Client: A tryptophan near the end of the target chain stands out at this site. What protein is it part of, and what is the binder?

Consultant: The target is a DUF7674 family protein from an unclassified Paenibacillus, possibly just one domain of it. The binder is a nanobody, numbered sequentially along its chain. All structures and binding changes here are computed, not measured.

Client: Here is the target: MKEQMIDLLLEACPSYQESWKDYIKDEDIDEERLYYLELSDFVRHLIRLYRSGKHDEFPAIFHVIEQFDIEGEHYVREAATIGILELLLPDEHLSGNEFIKYFGKHTMIGWNSLFLFWKGEGNIE

And the starting nanobody: QVQLQESGGGLVQAGGSLRLSCAVSGISSPKYVAYWYRQAPGKQRELVAIIFMSGRTFYADSAKGRFTISRDNTKNTVYLQMDNLKPEDTAVYYCNAYYNFNEYWGQGTQVTVSS

Structure prediction before any mutation:
Amino acid sequence: MKEQMIDLLLEACPSYQESWKDYIKDEDIDEERLYYLELSDFVRHLIRLYRSGKHDEFPAIFHVIEQFDIEGEHYVREAATIGILELLLPDEHLSGNEFIKYFGKHTMIGWNSLFLFWKGEGNIE
Amino acid sequence: QVQLQESGGGLVQAGGSLRLSCAVSGISSPKYVAYWYRQAPGKQRELVAIIFMSGRTFYADSAKGRFTISRDNTKNTVYLQMDNLKPEDTAVYYCNAYYNFNEYWGQGTQVTVSS
């Protein structure tokens, strides 16, 4: 599944297609695939959609992210939390975040683990 | 007004070491993901390493085994330890961070490795 993460996100988020073409050109993905950098680029687009009030694709996007946790191998499950959800953390408290209403059960578990981490109940002080 | 300031660049002989620092200021928490990039003259900018909020690290192939990214959240500083430097490591090194939905770049620090 690791090699298909961006393809699955593109199916769910057609509006990312143009930005992905720019990423391919800039990063020369034929030479080396940097999956966490690809996910960082996708999350930038997700935040652009959020800020412009264009939420139509969010149900499909977060369905794919949920499937990463359900069907993905360890790399993909970790990428869903670290590579995607970490970048959605605001500086302020997480309650009322518009993304949360689209989270599936497994996505919410990953989100809550980040939340506990920052409250000092995790592995870092 | 979030700012990133790199330091620690300079001239070093092949086989030597340098430690780059990226001071992150204007933030109220260490909730950022940080990246080191480099760009050699006439070349495309390339990723060197990533460090996530959790401390998880990622390296491009050119950096594996020689470079170590780390962070000190009490100082809001990100480091790049560069060992066994080679002339092909000569580049401007940029710190990049993603904080509170925004992307920030430092001005860069020059690393020159002489043979």
């Amino acid at each position: 599944m690791k090699e298909q993460m961006i393809d699955l996100l593109l199916e769910a988020c057609p509006s990312y297609q143009e930005s992905w073409k720019d990423y391919i050109k800039d990063e020369d993905i034929d030479e080396e695939r940097l999956y966490y950098l690809e996910l960082s680029d996708f999350v930038r687009h997700l935040i652009r959609l959020y800020r412009s009030g264009k939420h139509d694709e969010f149900p499909a996007i977060f369905h794919v992210i949920e499937q990463f946790d359900i069907e993905g191998e360890h790399y993909v499950r970790e990428a869903a939390t670290i590579g995607i959800l970490e970048l959605l953390l605001p500086d302020e408290h997480l309650s009322g975040n518009e993304f949360i209403k689209y989270f599936g059960k497994h996505t919410m578990i990953g989100w809550n683990s980040l939340f506990l981490f920052w409250k000092g109940e995790g592995n870092i002080e | 007004q979030v700012q990133l300031q790199e330091s620690g660049g300079g001239l070093v002989q092949a086989g030597g070491s340098l430690r780059l620092s990226c001071a992150v200021s204007g933030i109220s928490s260490p909730k950022y993901v940080a990246y080191w990039y480099r760009q050699a003259p006439g070349k495309q900018r390339e990723l060197v390493a990533i460090i996530f909020m959790s401390g998880r690290t990622f390296y491009a192939d050119s950096a594996k085994g020689r470079f170590t990214i780390s962070r000190d959240n009490t100082k809001n500083t990100v480091y790049l330890q560069m060992d066994n430097l080679k002339p092909e490591d000569t580049a401007v090194y940029y710190c990049n961070a993603y904080y509170n939905f925004n992307e920030y770049w430092g001005q860069g620090t020059q690393v020159t490795v002489s043979s």

The first trial pairs p.Arg56Pro in CDR2 with p.Asn100Arg in CDR3. Does the binder hold on any differently?

Consultant: Yes, its predicted hold is far weaker, so the start remains the running best. Arg56 forms a salt bridge with target Glu78, and Asn100 hydrogen-bonds to the backbone of target Asp91. The variant has no reliable pose, and neither replacement can be singled out.

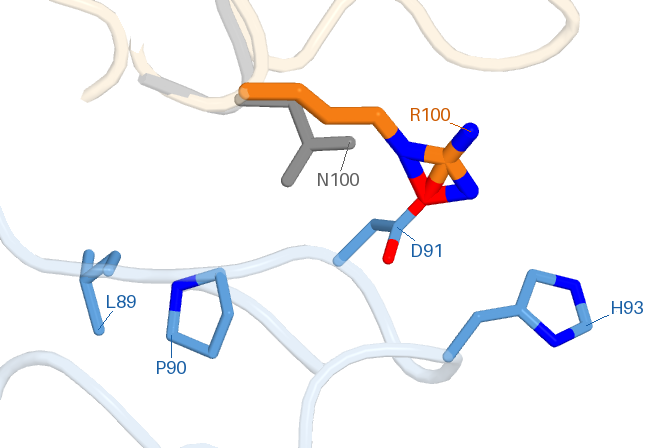
p.Asn100Arg near target Pro90 and Asp91, with the old side chain gray, the new one orange and target residues blue. Each close-up shows one of several predicted models, with close polar atoms joined by dashes; only those that persist from model to model count as bonds in the text.

Client: Can p.Tyr35Ser, in CDR1, out-bind the running best?

Consultant: No, it is predicted to fall far short. The tyrosine lies against target Leu37 and Ser40 and hydrogen-bonds to the latter. Serine keeps a hydroxyl but probably lacks the reach and bulk, and no dependable pose emerges.

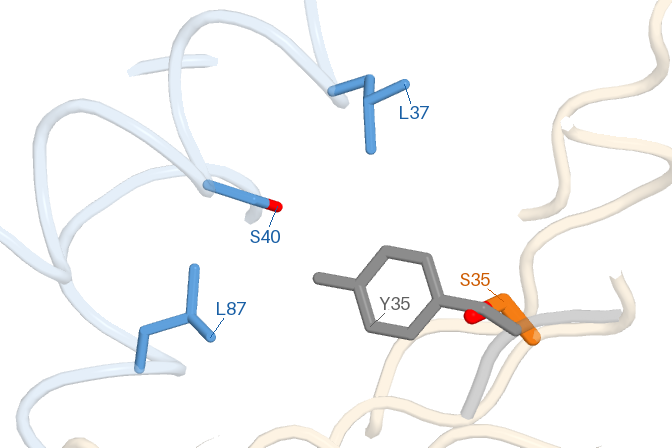
p.Tyr35Ser laid onto the earlier pose, beside target Leu37, Ser40 and Leu87.

Client: Rate p.Met53Arg in CDR2 together with p.Asn102Asp in CDR3.

Consultant: Beneficial for predicted binding, and the pair becomes the running best. Arg53 keeps methionine's contacts with target Glu86 and Leu89 and also reaches Trp118. Asp102 turns a hydrogen bond with target Arg51 into a salt bridge. Meanwhile, binder Lys31 pairs with target Asp91, while binder Ser28 and Ser29 let go of it. Either replacement could account for the gain.

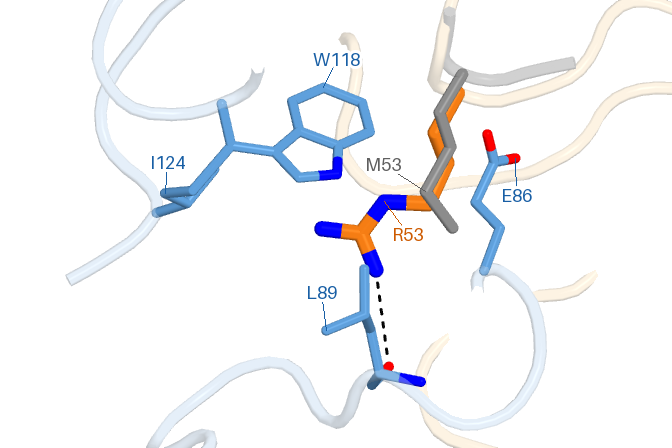
p.Met53Arg among target Glu86, Leu89 and Trp118.

Client: If we swap in p.Arg53Leu, does the hold change?

Consultant: Yes, the modelled hold drops sharply, leaving no trustworthy pose. Arginine stretches along target Glu86, Leu89 and Trp118. Since uncharged methionine also fits here, I suspect leucine's shorter, branched shape matters more than the lost charge.

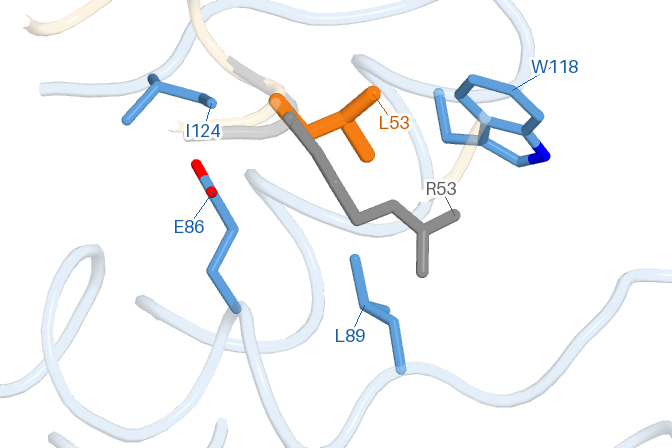
p.Arg53Leu beside target Glu86, Leu89 and Trp118.

Client: Can p.Phe52Leu with p.Arg53Asp, both in CDR2, beat the running best?

Consultant: No, predicted binding is much poorer, with no settled pose. Phe52 nestles among target Tyr36, Ile82, Gly83, Glu86 and Leu87. Leucine offers less surface, and aspartate would bring a negative charge near target Glu86. Either could hurt.

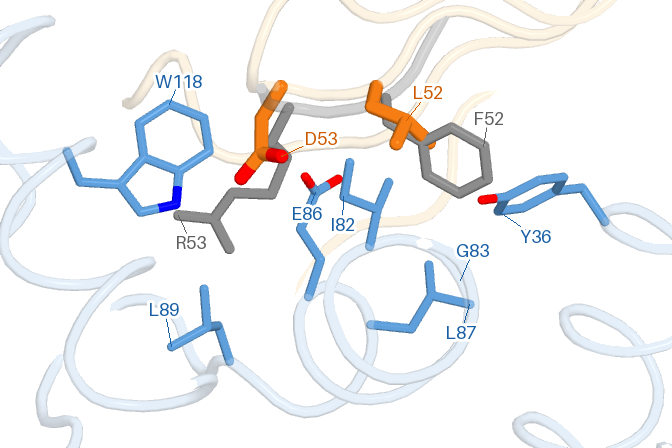
p.Phe52Leu and p.Arg53Asp laid onto the earlier pose, near target Tyr36, Ile82, Glu86 and Trp118.

Client: How would you rate p.Arg56Phe, in CDR2?

Consultant: Favorable for predicted binding, so it joins the running best. The salt bridge to target Glu78 goes, but the ring still rests on Glu78 and Ile82 and adds Tyr36. Binder Phe58 also picks up target Leu34. This patch seems to value nonpolar coverage above the charge pair.

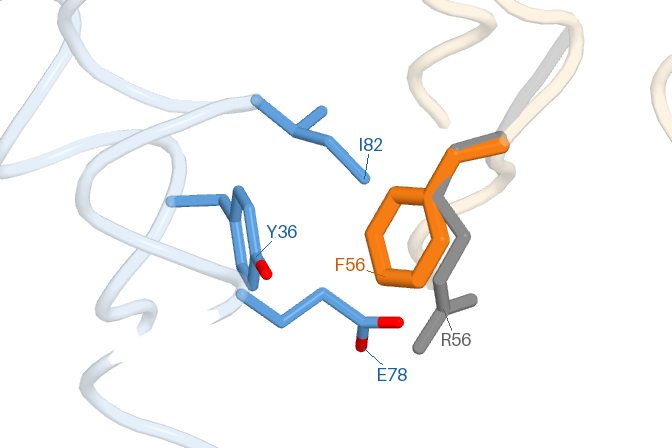
p.Arg56Phe with target Tyr36, Glu78 and Ile82.

Client: Does the binder hold on differently with p.Phe58Val, also in CDR2?

Consultant: Not really; predicted binding is about the same, and Phe58 stays. Valine loses target Leu34 but still touches Tyr36, suggesting that a smaller nonpolar group suffices.

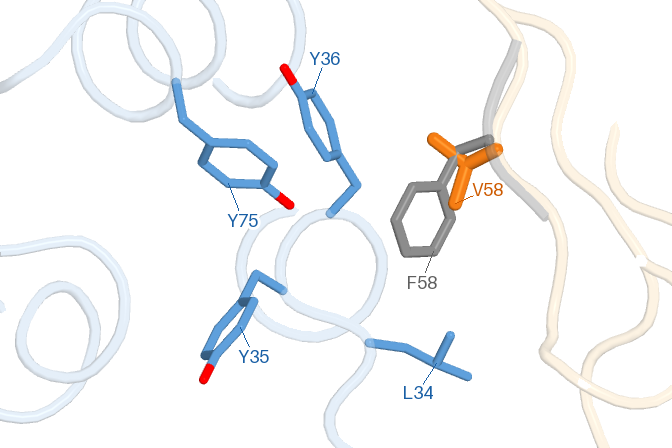
p.Phe58Val near target Leu34 and Tyr36.

Client: Can p.Phe52Thr outdo the running best?

Consultant: No, it trails by a wide predicted margin and finds no convincing pose. Small, polar threonine probably cannot fill the space the ring occupies between target Tyr36, Ile82, Glu86 and Leu87.

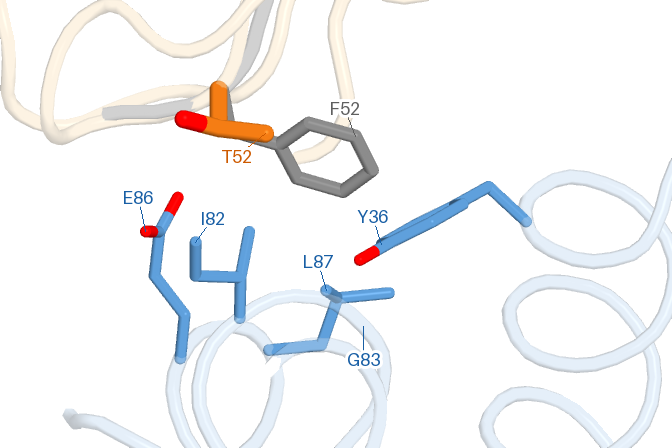
p.Phe52Thr laid onto the earlier pose, among target Tyr36, Ile82, Glu86 and Leu87.

Client: Rate p.Glu103Asp, in CDR3.

Consultant: Beneficial to binding, the predictions say, and it enters the running best. Both acids form a salt bridge with target Arg44. With aspartate, binder Tyr35 also hydrogen-bonds to that arginine, though it leaves target Leu37. The shorter acid may hold Arg44 where neighboring binder residues can engage it.

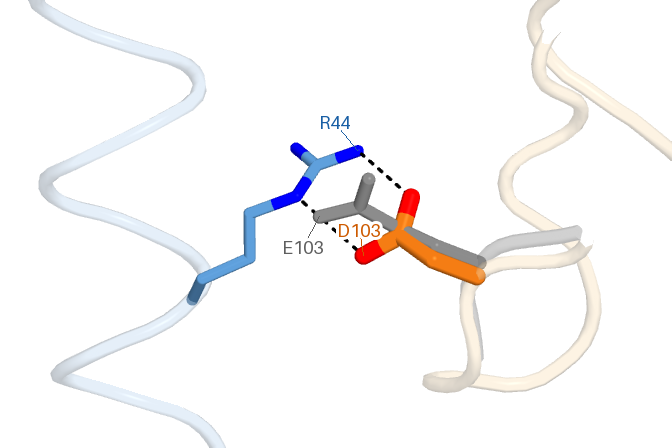
p.Glu103Asp and target Arg44.

Client: If we swap in p.Tyr98Asn, in CDR3, is the grip any different?

Consultant: Yes, it is expected to be far weaker. Tyrosine lies against target Arg44 and Leu87 and hydrogen-bonds to the Leu87 backbone, whereas asparagine only grazes Arg44. Binder Tyr35 also loses its bonds to target Ser40 and Arg44, so the disturbance appears to spread.

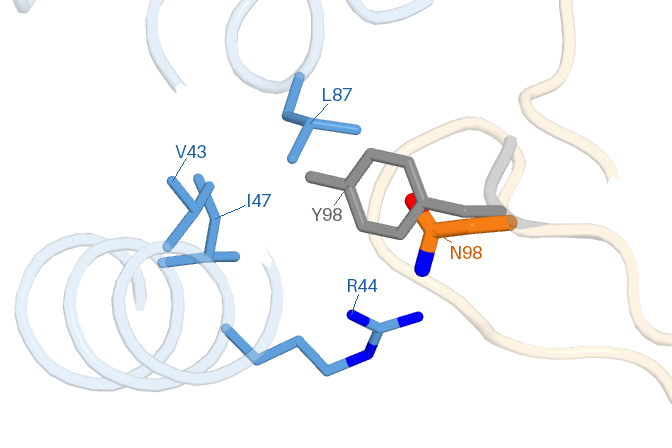
p.Tyr98Asn near target Arg44, Ile47 and Leu87.

Client: Can p.Phe101Ile, in CDR3, out-bind the running best?

Consultant: No, its computed binding is much worse. Phenylalanine sits against target Ile47, Leu88 and Pro90, with a backbone hydrogen bond to Arg51. Isoleucine keeps Ile47 but loses the other two and that bond, touching Arg51, His93 and Leu94 instead. Being nonpolar is apparently not enough; the flat ring seems to matter.

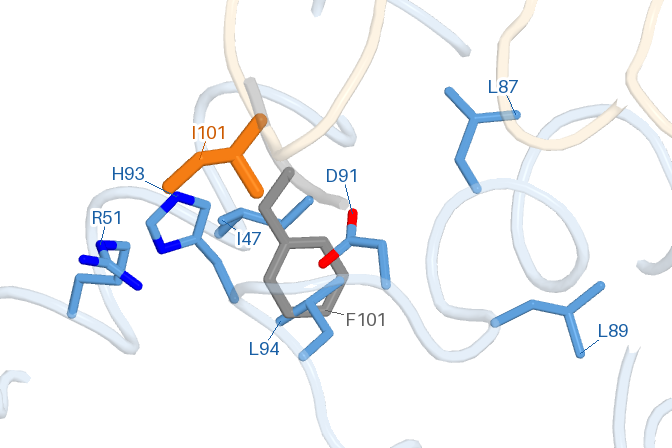
p.Phe101Ile among target Ile47, Arg51, His93 and Leu94.

Client: What is your rating of p.Phe52Leu on its own?

Consultant: Very harmful to predicted binding. Leucine retains target Tyr36 and Ile82 but misses Glu86 and Leu87, and binder Tyr35 comes away from target Ser40. As with threonine, the likely problem is an underfilled space.

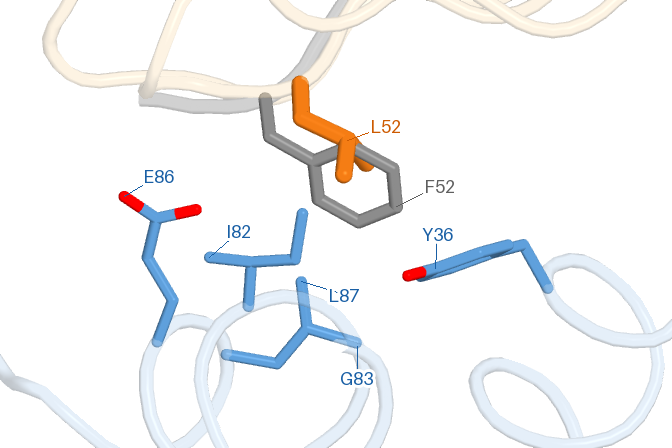
p.Phe52Leu with target Tyr36, Ile82, Glu86 and Leu87.

Client: And with p.Phe52Tyr, does the hold change?

Consultant: Not really; the predicted hold is similar, and Phe52 is kept. Tyrosine covers target Tyr36, Ile82 and Glu86, trading Leu87 for Gly83. The aromatic ring appears to do the work, as the hydroxyl gains no hydrogen bond to the target.

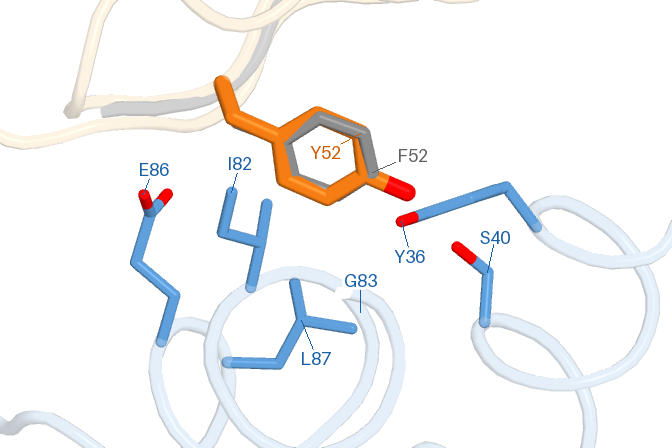
p.Phe52Tyr with target Tyr36, Ile82, Gly83 and Glu86.

Client: Can p.Tyr98Met surpass the running best?

Consultant: No, it falls short in predicted binding, though by less than asparagine. Methionine preserves the packing against target Arg44 and Leu87 but loses the hydrogen bond to the Leu87 backbone. That suggests both bulk and the hydroxyl contribute.

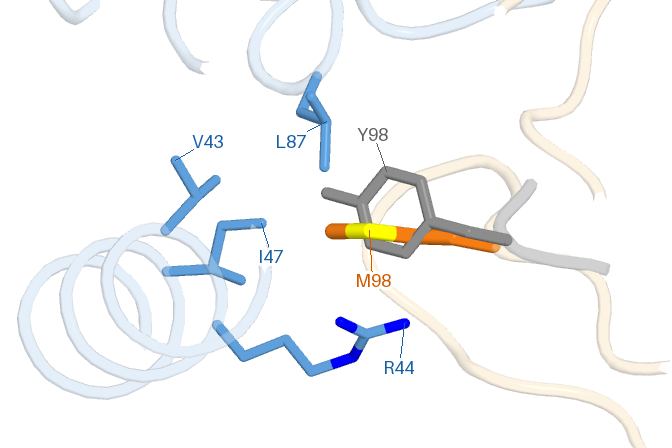
p.Tyr98Met near target Arg44 and Leu87.

Client: Rate p.Pro30Asn, in CDR1.

Consultant: Most likely neutral for binding, by prediction, so proline stays. It rests on target Trp118, while asparagine makes no lasting contact with the target. That peripheral contact seems dispensable.

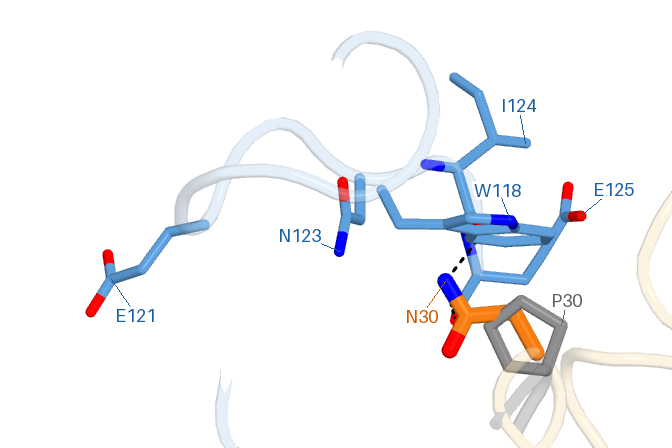
p.Pro30Asn near target Trp118 and Ile124.

Client: If we swap in p.Tyr35Glu and p.Asp103Pro together, does the binder hold on differently?

Consultant: Yes, the predicted hold is far weaker, and no credible pose remains. Tyr35 hydrogen-bonds to target Ser40 and Arg44, and Asp103 pairs with Arg44. Glutamate removes the ring, while proline removes a charge and constrains the loop. Their effects cannot be separated.

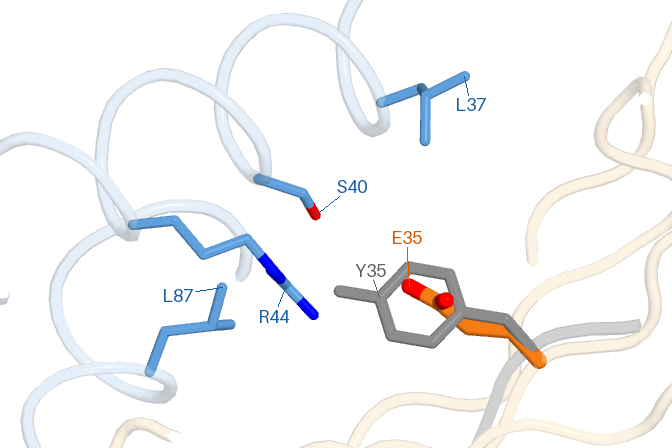
p.Tyr35Glu laid onto the earlier pose, beside target Ser40, Arg44 and Leu87.

Client: Which design is best overall?

Consultant: The one carrying p.Met53Arg, p.Arg56Phe, p.Asn102Asp and p.Glu103Asp. It is predicted to bind far better than the start, with a confidently modelled interface.

Its sequence is: QVQLQESGGGLVQAGGSLRLSCAVSGISSPKYVAYWYRQAPGKQRELVAIIFRSGFTFYADSAKGRFTISRDNTKNTVYLQMDNLKPEDTAVYYCNAYYNFDDYWGQGTQVTVSS

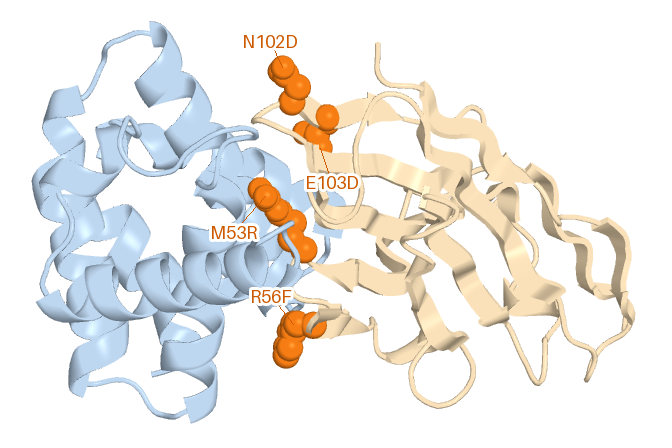
The final complex, with the target pale blue, the binder pale orange and side chains that differ from the start as orange spheres.

Client: So what does this target want from a binder?

Consultant: The predictions favor aromatic rings against its helices. Binder position 52 takes phenylalanine or tyrosine beside target Tyr36 and Ile82, and phenylalanine at 56 extends that coverage. Tyrosines at 35 and 98 combine packing with hydrogen bonds around target Ser40, Arg44 and Leu87, while phenylalanine at 101 covers Ile47, Leu88 and Pro90.

They also favor aspartate at binder position 103, facing target Arg44. Aspartate at 102, facing target Arg51, and a long, flexible arginine at 53 are supported as a pair. Positions 30 and 58 look more forgiving.

What they argue against is trading the rings at 35, 52, 98 or 101 for smaller or nonaromatic side chains, or putting leucine at 53. Proline at 56 or 103 appears only in unfavorable pairs, so it is suspect without being individually implicated.